Mutating a nanobody against a cupin domain-containing protein

The target is a cupin domain-containing protein from Actinomycetota, possibly a single domain of it: MNVDDVIEMLGLEPLPQEGGMWTQTWRDERSSAIYFVMRPGDFSALHRLPGPELWHHYAGAAVEMLLLAPDGTVSRPVLGDDLARGQRPMVAVPAGVWMAATTTGDWSLTGATLAPAYQDDDLDMGDPDELTEAYPEAAADIARFTRGPA

The starting nanobody, numbered sequentially along its chain, is: QVQLQESGGGLVQAGGSLRLSCAASGNTLSIDTMGWYRQAPGKERELVASIGWGGKAKYADSVKGRFTISRDNAKNTVYLQMNSLKPEDTAVYYCAAARPGAARFGRGSEERYAYWGQGTQVTVSS

A model of the two together, with the target as the first chain:
Amino acid sequence: MNVDDVIEMLGLEPLPQEGGMWTQTWRDERSSAIYFVMRPGDFSALHRLPGPELWHHYAGAAVEMLLLAPDGTVSRPVLGDDLARGQRPMVAVPAGVWMAATTTGDWSLTGATLAPAYQDDDLDMGDPDELTEAYPEAAADIARFTRGPA
Amino acid sequence: QVQLQESGGGLVQAGGSLRLSCAASGNTLSIDTMGWYRQAPGKERELVASIGWGGKAKYADSVKGRFTISRDNAKNTVYLQMNSLKPEDTAVYYCAAARPGAARFGRGSEERYAYWGQGTQVTVSS
Repeated sequence: MNVDDVIEMLGLEPLPQEGGMWTQTWRDERSSAIYFVMRPGDFSALHRLPGPELWHHYAGAAVEMLLLAPDGTVSRPVLGDDLARGQRPMVAVPAGVWMAATTTGDWSLTGATLAPAYQDDDLDMGDPDELTEAYPEAAADIARFTRGPA
Repeated sequence: QVQLQESGGGLVQAGGSLRLSCAASGNTLSIDTMGWYRQAPGKERELVASIGWGGKAKYADSVKGRFTISRDNAKNTVYLQMNSLKPEDTAVYYCAAARPGAARFGRGSEERYAYWGQGTQVTVSS
């Protein structure tokens, strides 16, 4: 099954500017969930939320993640199904942790679950200068996973 | 699929008021931030105001203090109350809606808005 079949069967819609395909599959006052497909060049830019975001790997290539914790810790978990290589099919990103992600291959199908439900009002997009100052060891990855101020 | 339907435009004298409405229908799970853009003849389309699902509003400097954006999530409807209207407010006003988290994947331009209405004309006579 190729990525175009996945997009069609799940009814995913494009994000035209930066790529990526997604749809919201659940939303109520307690939680929300999406499907999200990434192809080469797509990425989830560095952001944080006031509640946890649970990432799920469903199909395709593994997803590399960058996590920047409030205590200064930098980690790079791999979301995927190869347990022997240390990949995990679910990665929980705690509240207040900066997160970014991209596919390592031709495509990845992921999901994300939030409780409480996602709101744009809660989204804090990472500023590359501020994050590089706070996490200097991750400077190259921060540049890779941020977009310009406008 | 989401459809946006604007209403409330028209002709008004300077100093007057209008209230625009924008009703969203279809898969409203696919939207969060909604906003109003306007385009005057010969000018680029510009953001007027936006409001998140949780009610957080932002305004262009040119309308701050005169316009108020609000939303009724039960009706999937956004409103723009326009007071103290000036001839320079004359434009076609467009309702727009963004998918949840669009800023994570796009730049902060109008391109983050996936859904657009057909527009409603507001004309302010002097």

Every structure and effect described here comes from comparing computed models, and none is measured.

What do G101S and F105S do to the starting nanobody? In CDR3, the Gly101 backbone hydrogen-bonds to target Tyr118 and Asp120, while Phe105 rests against target Phe36 and Ser44 and bonds through its backbone to Arg147.

Prediction: The pair is very harmful, leaving no reliable binding pose. Serine probably cannot replace the ring's hydrophobic bulk, though it may also crowd position 101. The starting design remains the parent.

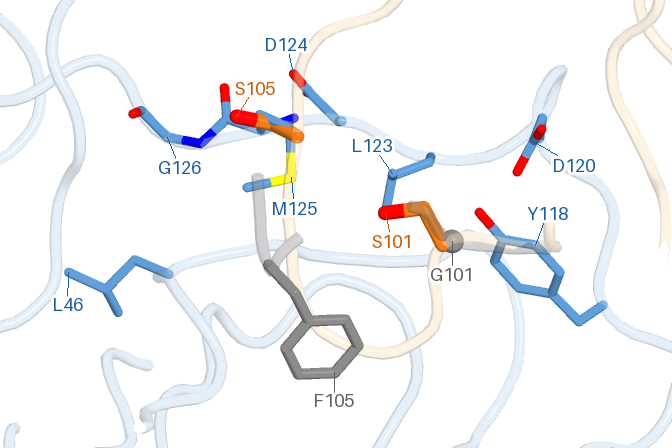
F105S and G101S overlaid on the parent's pose near target Tyr118, Asp120 and Met125, with old side chains gray, new ones orange and target residues blue. These views use one predicted model apiece and draw its polar contacts as dashes; the text goes by what most predictions agree on, which may be fewer bonds.

How about W53I with R107G? Trp53 in CDR2 lies against target Gln119, and Arg107 in CDR3 only grazes target Glu18, Arg147 and Gly148.

Prediction: This variant is helpful and becomes the parent. Ile53 still meets target Gln119, and Gly107 brushes target Pro16. The contacts do not explain the gain, although glycine may let the loop settle more easily.

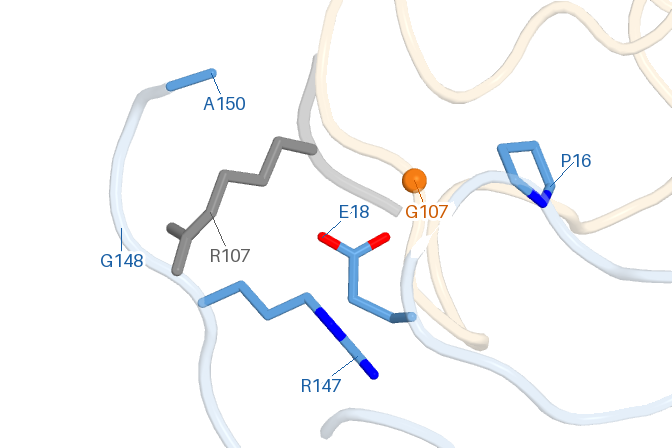
R107G beside target Pro16, Glu18 and Arg147.

What if S30R and G52R are introduced? Ser30 in CDR1 is in faint contact with target Glu13, as is Gly52 in CDR2 with target Asp121.

Prediction: The effect is strongly harmful, and no dependable pose emerges. Arginine could complement these acidic neighbors, but one or both sites may lack room for it. The parent stays.

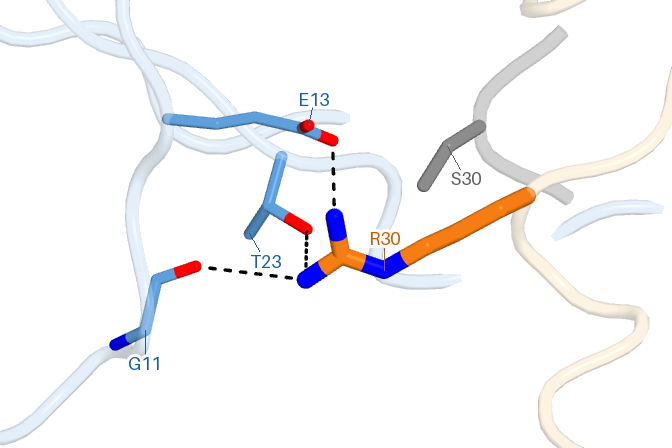
S30R near target Gly11, Glu13 and Thr23.

Do S109Y and A114S matter? Neither of the original CDR3 residues touches the target consistently.

Prediction: Together they are helpful, and both are kept. Tyr109 skims target Pro149 and Ala150, and Ser114 skims target Pro16. Binder Arg99 gains a hydrogen bond to the target's Glu13 backbone, and binder Phe105 now packs against target Trp22, so the benefit may come from a better-seated loop.

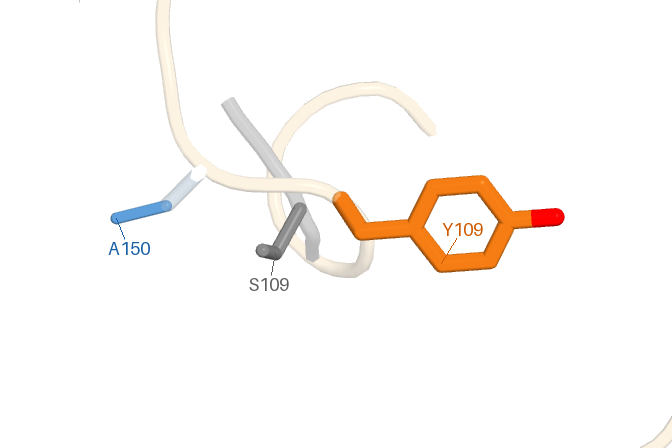
S109Y next to target Ala150.

What follows from T33S and P100A? Thr33 in CDR1 hydrogen-bonds to target Asp120 through backbone and side chain, and Pro100 in CDR3 sits against target Trp22 and Tyr118.

Prediction: This combination is harmful and is dropped. Ser33 scarcely reaches target Asp120, Ala100 retains only the Tyr118 packing, and CDR2 loses its backbone bonds to target Asp121. Threonine's methyl group may help hold its hydroxyl in bonding position.

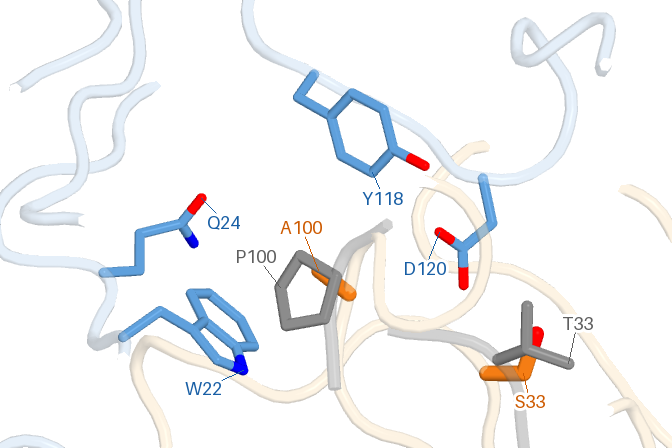
P100A and T33S with target Trp22, Tyr118 and Asp120.

And T33K with R99F? Thr33 bonds to target Asp120. Arg99 in CDR3 forms a salt bridge with target Glu13, bonds to the backbone of Glu13 and Pro14, and packs against Leu15 and Trp22.

Prediction: The variant is severely harmful, with no credible pose, and is discarded. Lysine may be too long to reproduce threonine's close bonding, and a rigid ring may fit poorly at position 99.

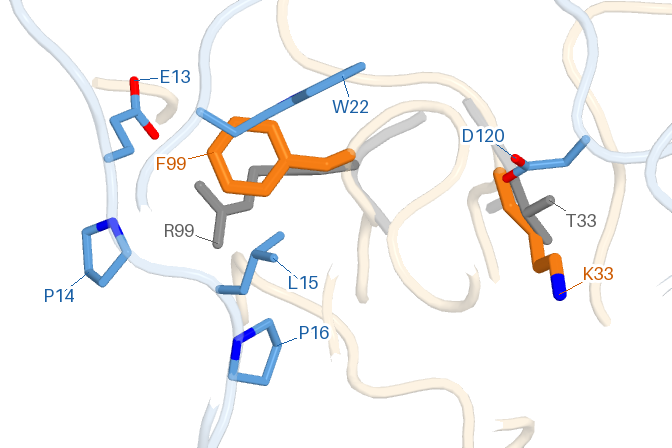
R99F and T33K among target Glu13, Leu15, Trp22 and Asp120.

How does P100A fare alongside E110A? Pro100 leans on target Trp22 and Tyr118, while Glu110 has no lasting target contact.

Prediction: The pair is harmless but brings no gain, so the parent is unchanged. Ala100 packs against target Tyr118 and makes a backbone bond to Trp22, and Ala110 grazes target Ala150. Alanine seems acceptable at 100, which points to T33S as the likelier cause of the earlier loss.

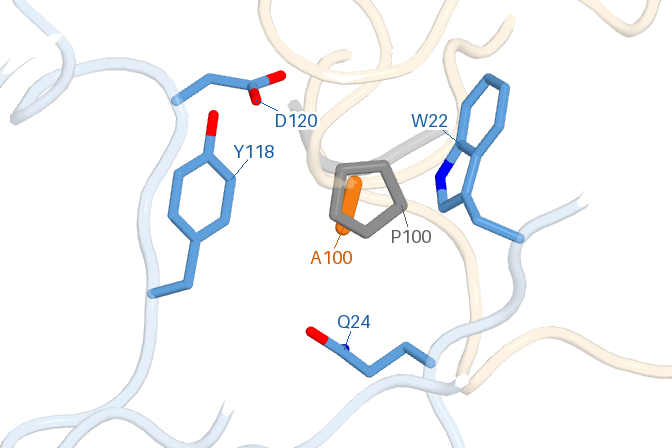
P100A near target Trp22, Gln24 and Tyr118.

What comes of combining R99L, P100A and A103M? Arg99 has its salt bridge to target Glu13 and its packing on Leu15 and Trp22. Pro100 contacts target Trp22 and Tyr118, and Ala103 contacts target Met125.

Prediction: These mutations are very helpful and define the new parent. Leu99 still packs against target Glu13, Leu15 and Trp22, Ala100 keeps proline's partners, and Met103 reaches target Leu123 as well as Met125. Binder Asn27 now hydrogen-bonds to target Glu13. Better hydrophobic packing plausibly outweighs the lost salt bridge and CDR2's lost bonds to target Asp121, though no single mutation can be credited.

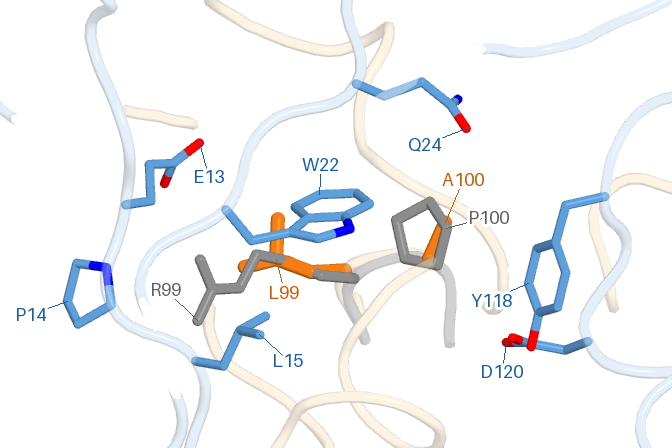
R99L and P100A with target Glu13, Leu15, Trp22 and Tyr118.

What happens with S30G and T33R? In this parent, Ser30 packs against target Trp22 and hydrogen-bonds to Thr23 and the Gln24 backbone. Thr33 still bonds to target Asp120.

Prediction: The result is very harmful, and neither mutation is kept. Gly30 hardly touches target Trp22 and Gln24, while Arg33 trades the Asp120 bonds for a salt bridge with target Asp121. That bridge apparently cannot make up for losing the two hydroxyl side chains.

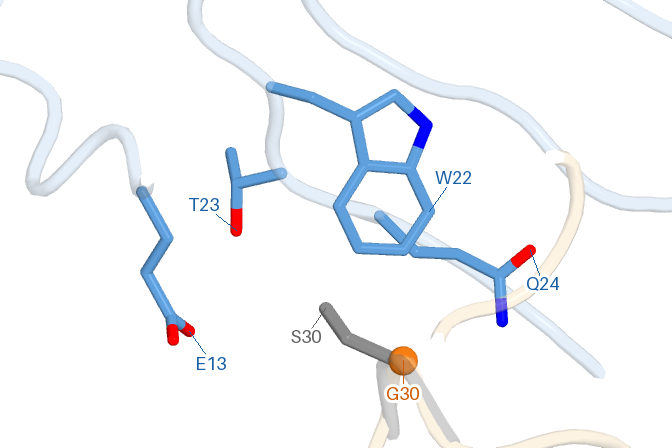
S30G beside target Trp22, Thr23 and Gln24.

Where do G107L and R112K lead? Gly107 shares a backbone-to-backbone hydrogen bond with target Pro16, and Arg112 in CDR3 forms a salt bridge with target Asp120.

Prediction: They prove harmful, so the parent stands. Leu107 packs against target Glu18, Gly19 and Phe43, but the Pro16 bond disappears, as does the backbone bond from binder Phe105 to target Gly20. Lys112 only brushes target Pro16 and Asp120. The new packing seems to cost more in polar contacts than it returns.

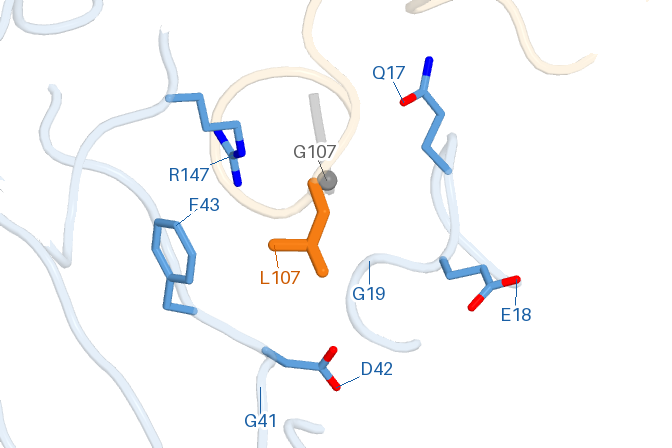
G107L near target Glu18, Gly19 and Phe43.

What about G106Y with S114A? The Gly106 backbone bonds to target Arg147, and Ser114 lightly touches target Pro16.

Prediction: A strongly harmful effect rules this variant out. Tyr106 preserves the bond to target Arg147, while Ala114 has no stable contact. Farther away, binder Ser30 loses its bond to target Gln24, and binder Asp32 its packing on target Gln119. The local contacts do not account for so large a drop, but tyrosine may strain a turn suited to glycine.

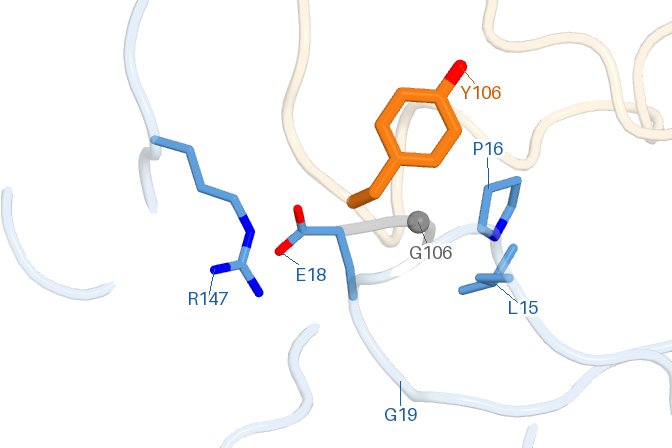
G106Y with target Pro16, Glu18 and Arg147.

How does the interface respond to M103G, G107R and G108D? Met103 packs against target Leu123 and Met125, Gly107 bonds to target Pro16, and Gly108 skims target Pro16, Gln17 and Arg147.

Prediction: The trio is very harmful and is set aside. The pose shifts, Gly103 just grazes target Asp120, and neither Arg107 nor Asp108 holds a target contact. Removing hydrophobic packing while restricting a flexible turn probably unseats CDR3.

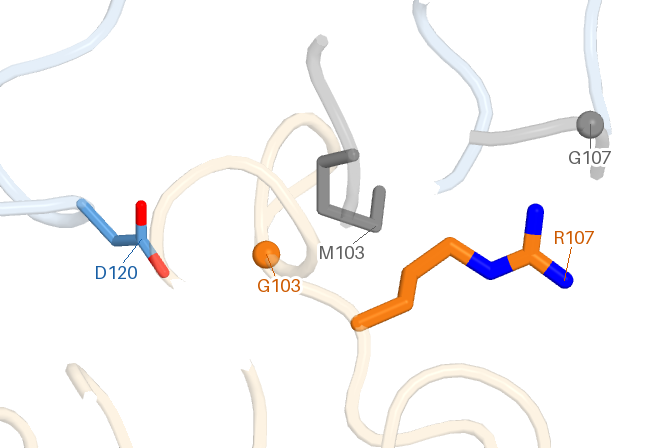
G107R and M103G near target Asp120, with the parent overlaid on the variant's pose.

What is the effect of A100L, G101Y and R104Y? Ala100 contacts target Trp22 and Tyr118, and Gly101 brushes target Leu15 and Trp22. Arg104 forms a salt bridge with target Glu53, packs against His47, Tyr118 and Leu123, and makes backbone bonds to Ser44 and Ala45.

Prediction: It is severely harmful, with no trustworthy pose, and the parent is retained. Larger side chains probably crowd positions 100 and 101, and tyrosine cannot supply the charge that pairs with target Glu53.

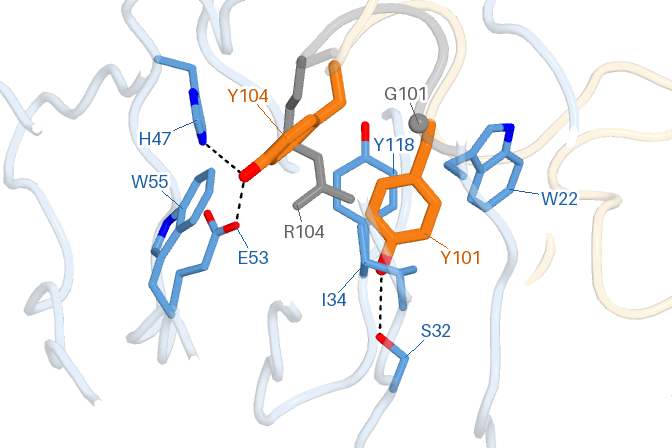
R104Y and G101Y among target Trp22, His47, Glu53 and Tyr118.

Do S30N and D32N change the picture? Ser30 engages target Trp22, Thr23 and Gln24. Asp32 in CDR1 packs against target Gln119 and Asp120 and bonds to the Asp120 backbone, despite their like charges.

Prediction: This variant is very harmful and is not carried forward. Asn30 keeps serine's partners and adds a bond to target Glu13, which binder Asn27 loses. Asn32 barely reaches target Tyr118 and Asp120. Aspartate's close fit may be worth more than relief from charge repulsion.

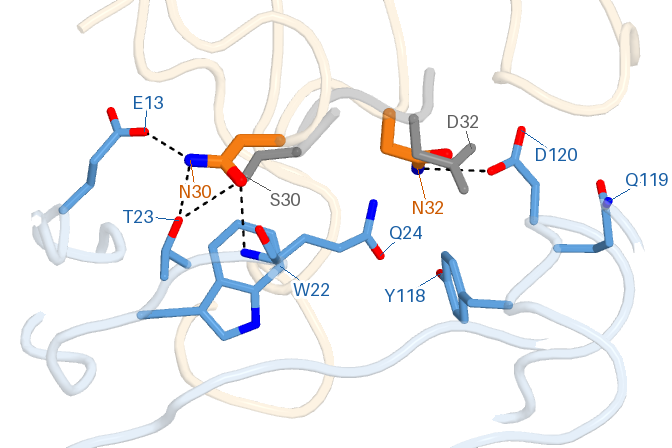
S30N and D32N with target Glu13, Thr23, Gln119 and Asp120.

What results from A100D, R104T and Y115P? Ala100 rests on target Trp22 and Tyr118, Arg104 pairs with target Glu53, and Tyr115 in CDR3 hydrogen-bonds to target Glu13.

Prediction: The set is strongly harmful, yields no convincing pose and is rejected. Each mutation has a plausible cost: aspartate puts charge against aromatic rings, threonine cannot form the salt bridge, and proline removes a hydroxyl while constraining the backbone.

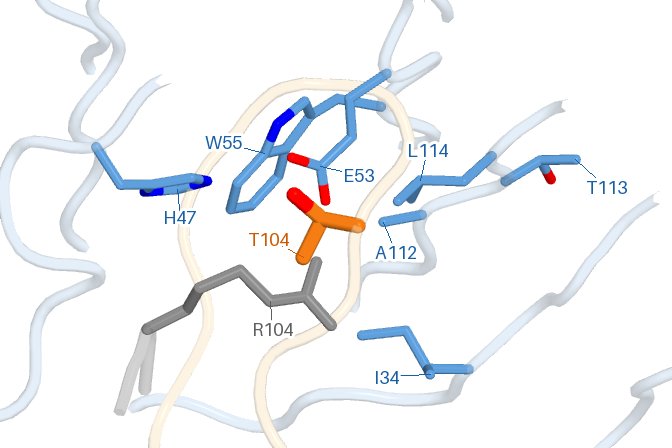
R104T overlaid on the parent's pose near target His47, Glu53 and Trp55.

How do S30W and Y109S compare with the parent? Ser30 bonds to target Thr23 and Gln24 beside Trp22, and Tyr109 by now packs against target Met125 and Arg147.

Prediction: They are very harmful, and the parent stays. The pose moves, Trp30 lies against target Gln24, Thr25 and Arg27, and Ser109 has no persistent contact. CDR2 regains its bonds to target Asp121, but binder Leu29 loses its bond to target Gln24. Tryptophan likely displaces CDR1 while CDR3 loses aromatic support.

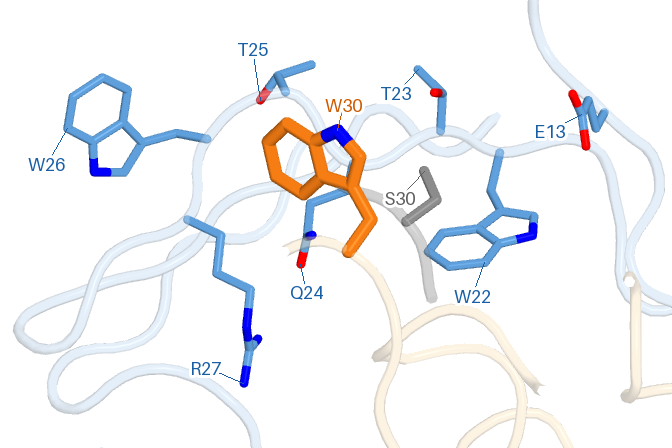
S30W along target Trp22, Gln24, Thr25 and Arg27.

What do G54S and G107H bring? Gly54 in CDR2 grazes target Gln119, and Gly107 has its backbone bond with target Pro16.

Prediction: The pair is harmful and is not adopted. Ser54 bonds to target Asp121, and His107 bonds to the target's Glu18 and Phe43 backbones while packing against Gly19 and Phe43. As with leucine at 107, the backbone bonds to target Pro16 and Gly20 vanish, suggesting that a bulky side chain here distorts the turn.

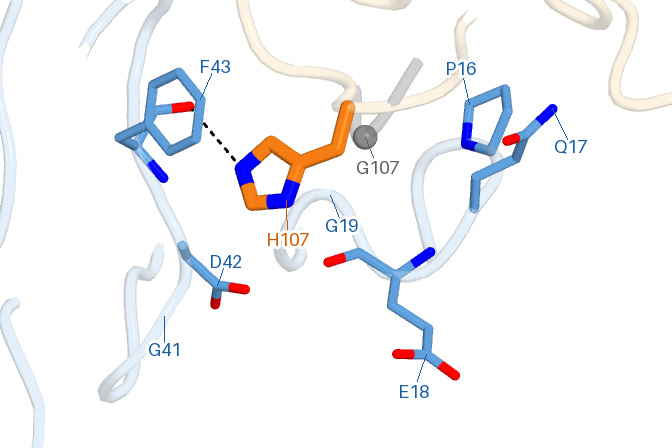
G107H beside target Pro16, Glu18, Gly19 and Phe43.

The best design overall, predicted to be much better than the start, carries W53I, R99L, P100A, A103M, R107G, S109Y and A114S: QVQLQESGGGLVQAGGSLRLSCAASGNTLSIDTMGWYRQAPGKERELVASIGIGGKAKYADSVKGRFTISRDNAKNTVYLQMNSLKPEDTAVYYCAAALAGAMRFGGGYEERYSYWGQGTQVTVSS

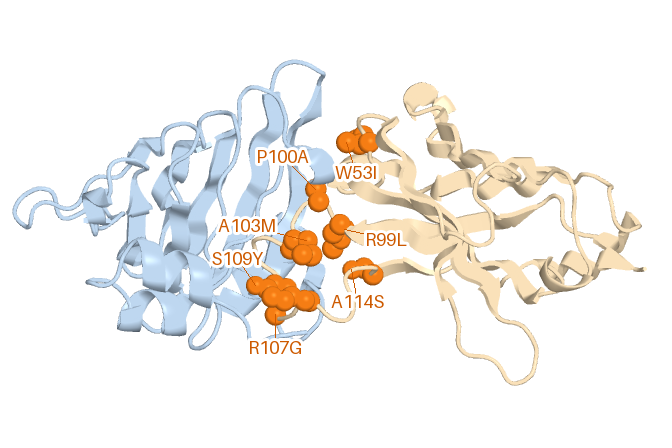
The final complex, with the target pale blue, the nanobody pale orange and side chains that differ from the start as orange spheres.

What does this target want from a binder? Since mutations were tested in groups, preferences at single positions are inferences. The predictions favor a CDR3 anchored by Arg104, whose positive charge meets target Glu53, and by aromatic Phe105, nestled among target Leu15, Trp22, Ile34, Phe36 and Trp55. Around these, they favor hydrophobic Leu99 against target Leu15 and Trp22, Met103 against target Leu123 and Met125, and Tyr109 against target Met125 and Arg147. Binder positions 100 and 101 seem best kept small, with glycines at 106 and 107 allowing backbone bonds to target Arg147 and Pro16.

In CDR1, the models prefer short polar side chains: Ser30 for target Thr23 and Gln24, and Asp32 and Thr33 for target Asp120, which also pairs with binder Arg112. They disfavor long basic residues at binder positions 30 and 33, bulk in the glycine turn, and giving up established hydrogen bonds for new packing or for contacts with target Asp121.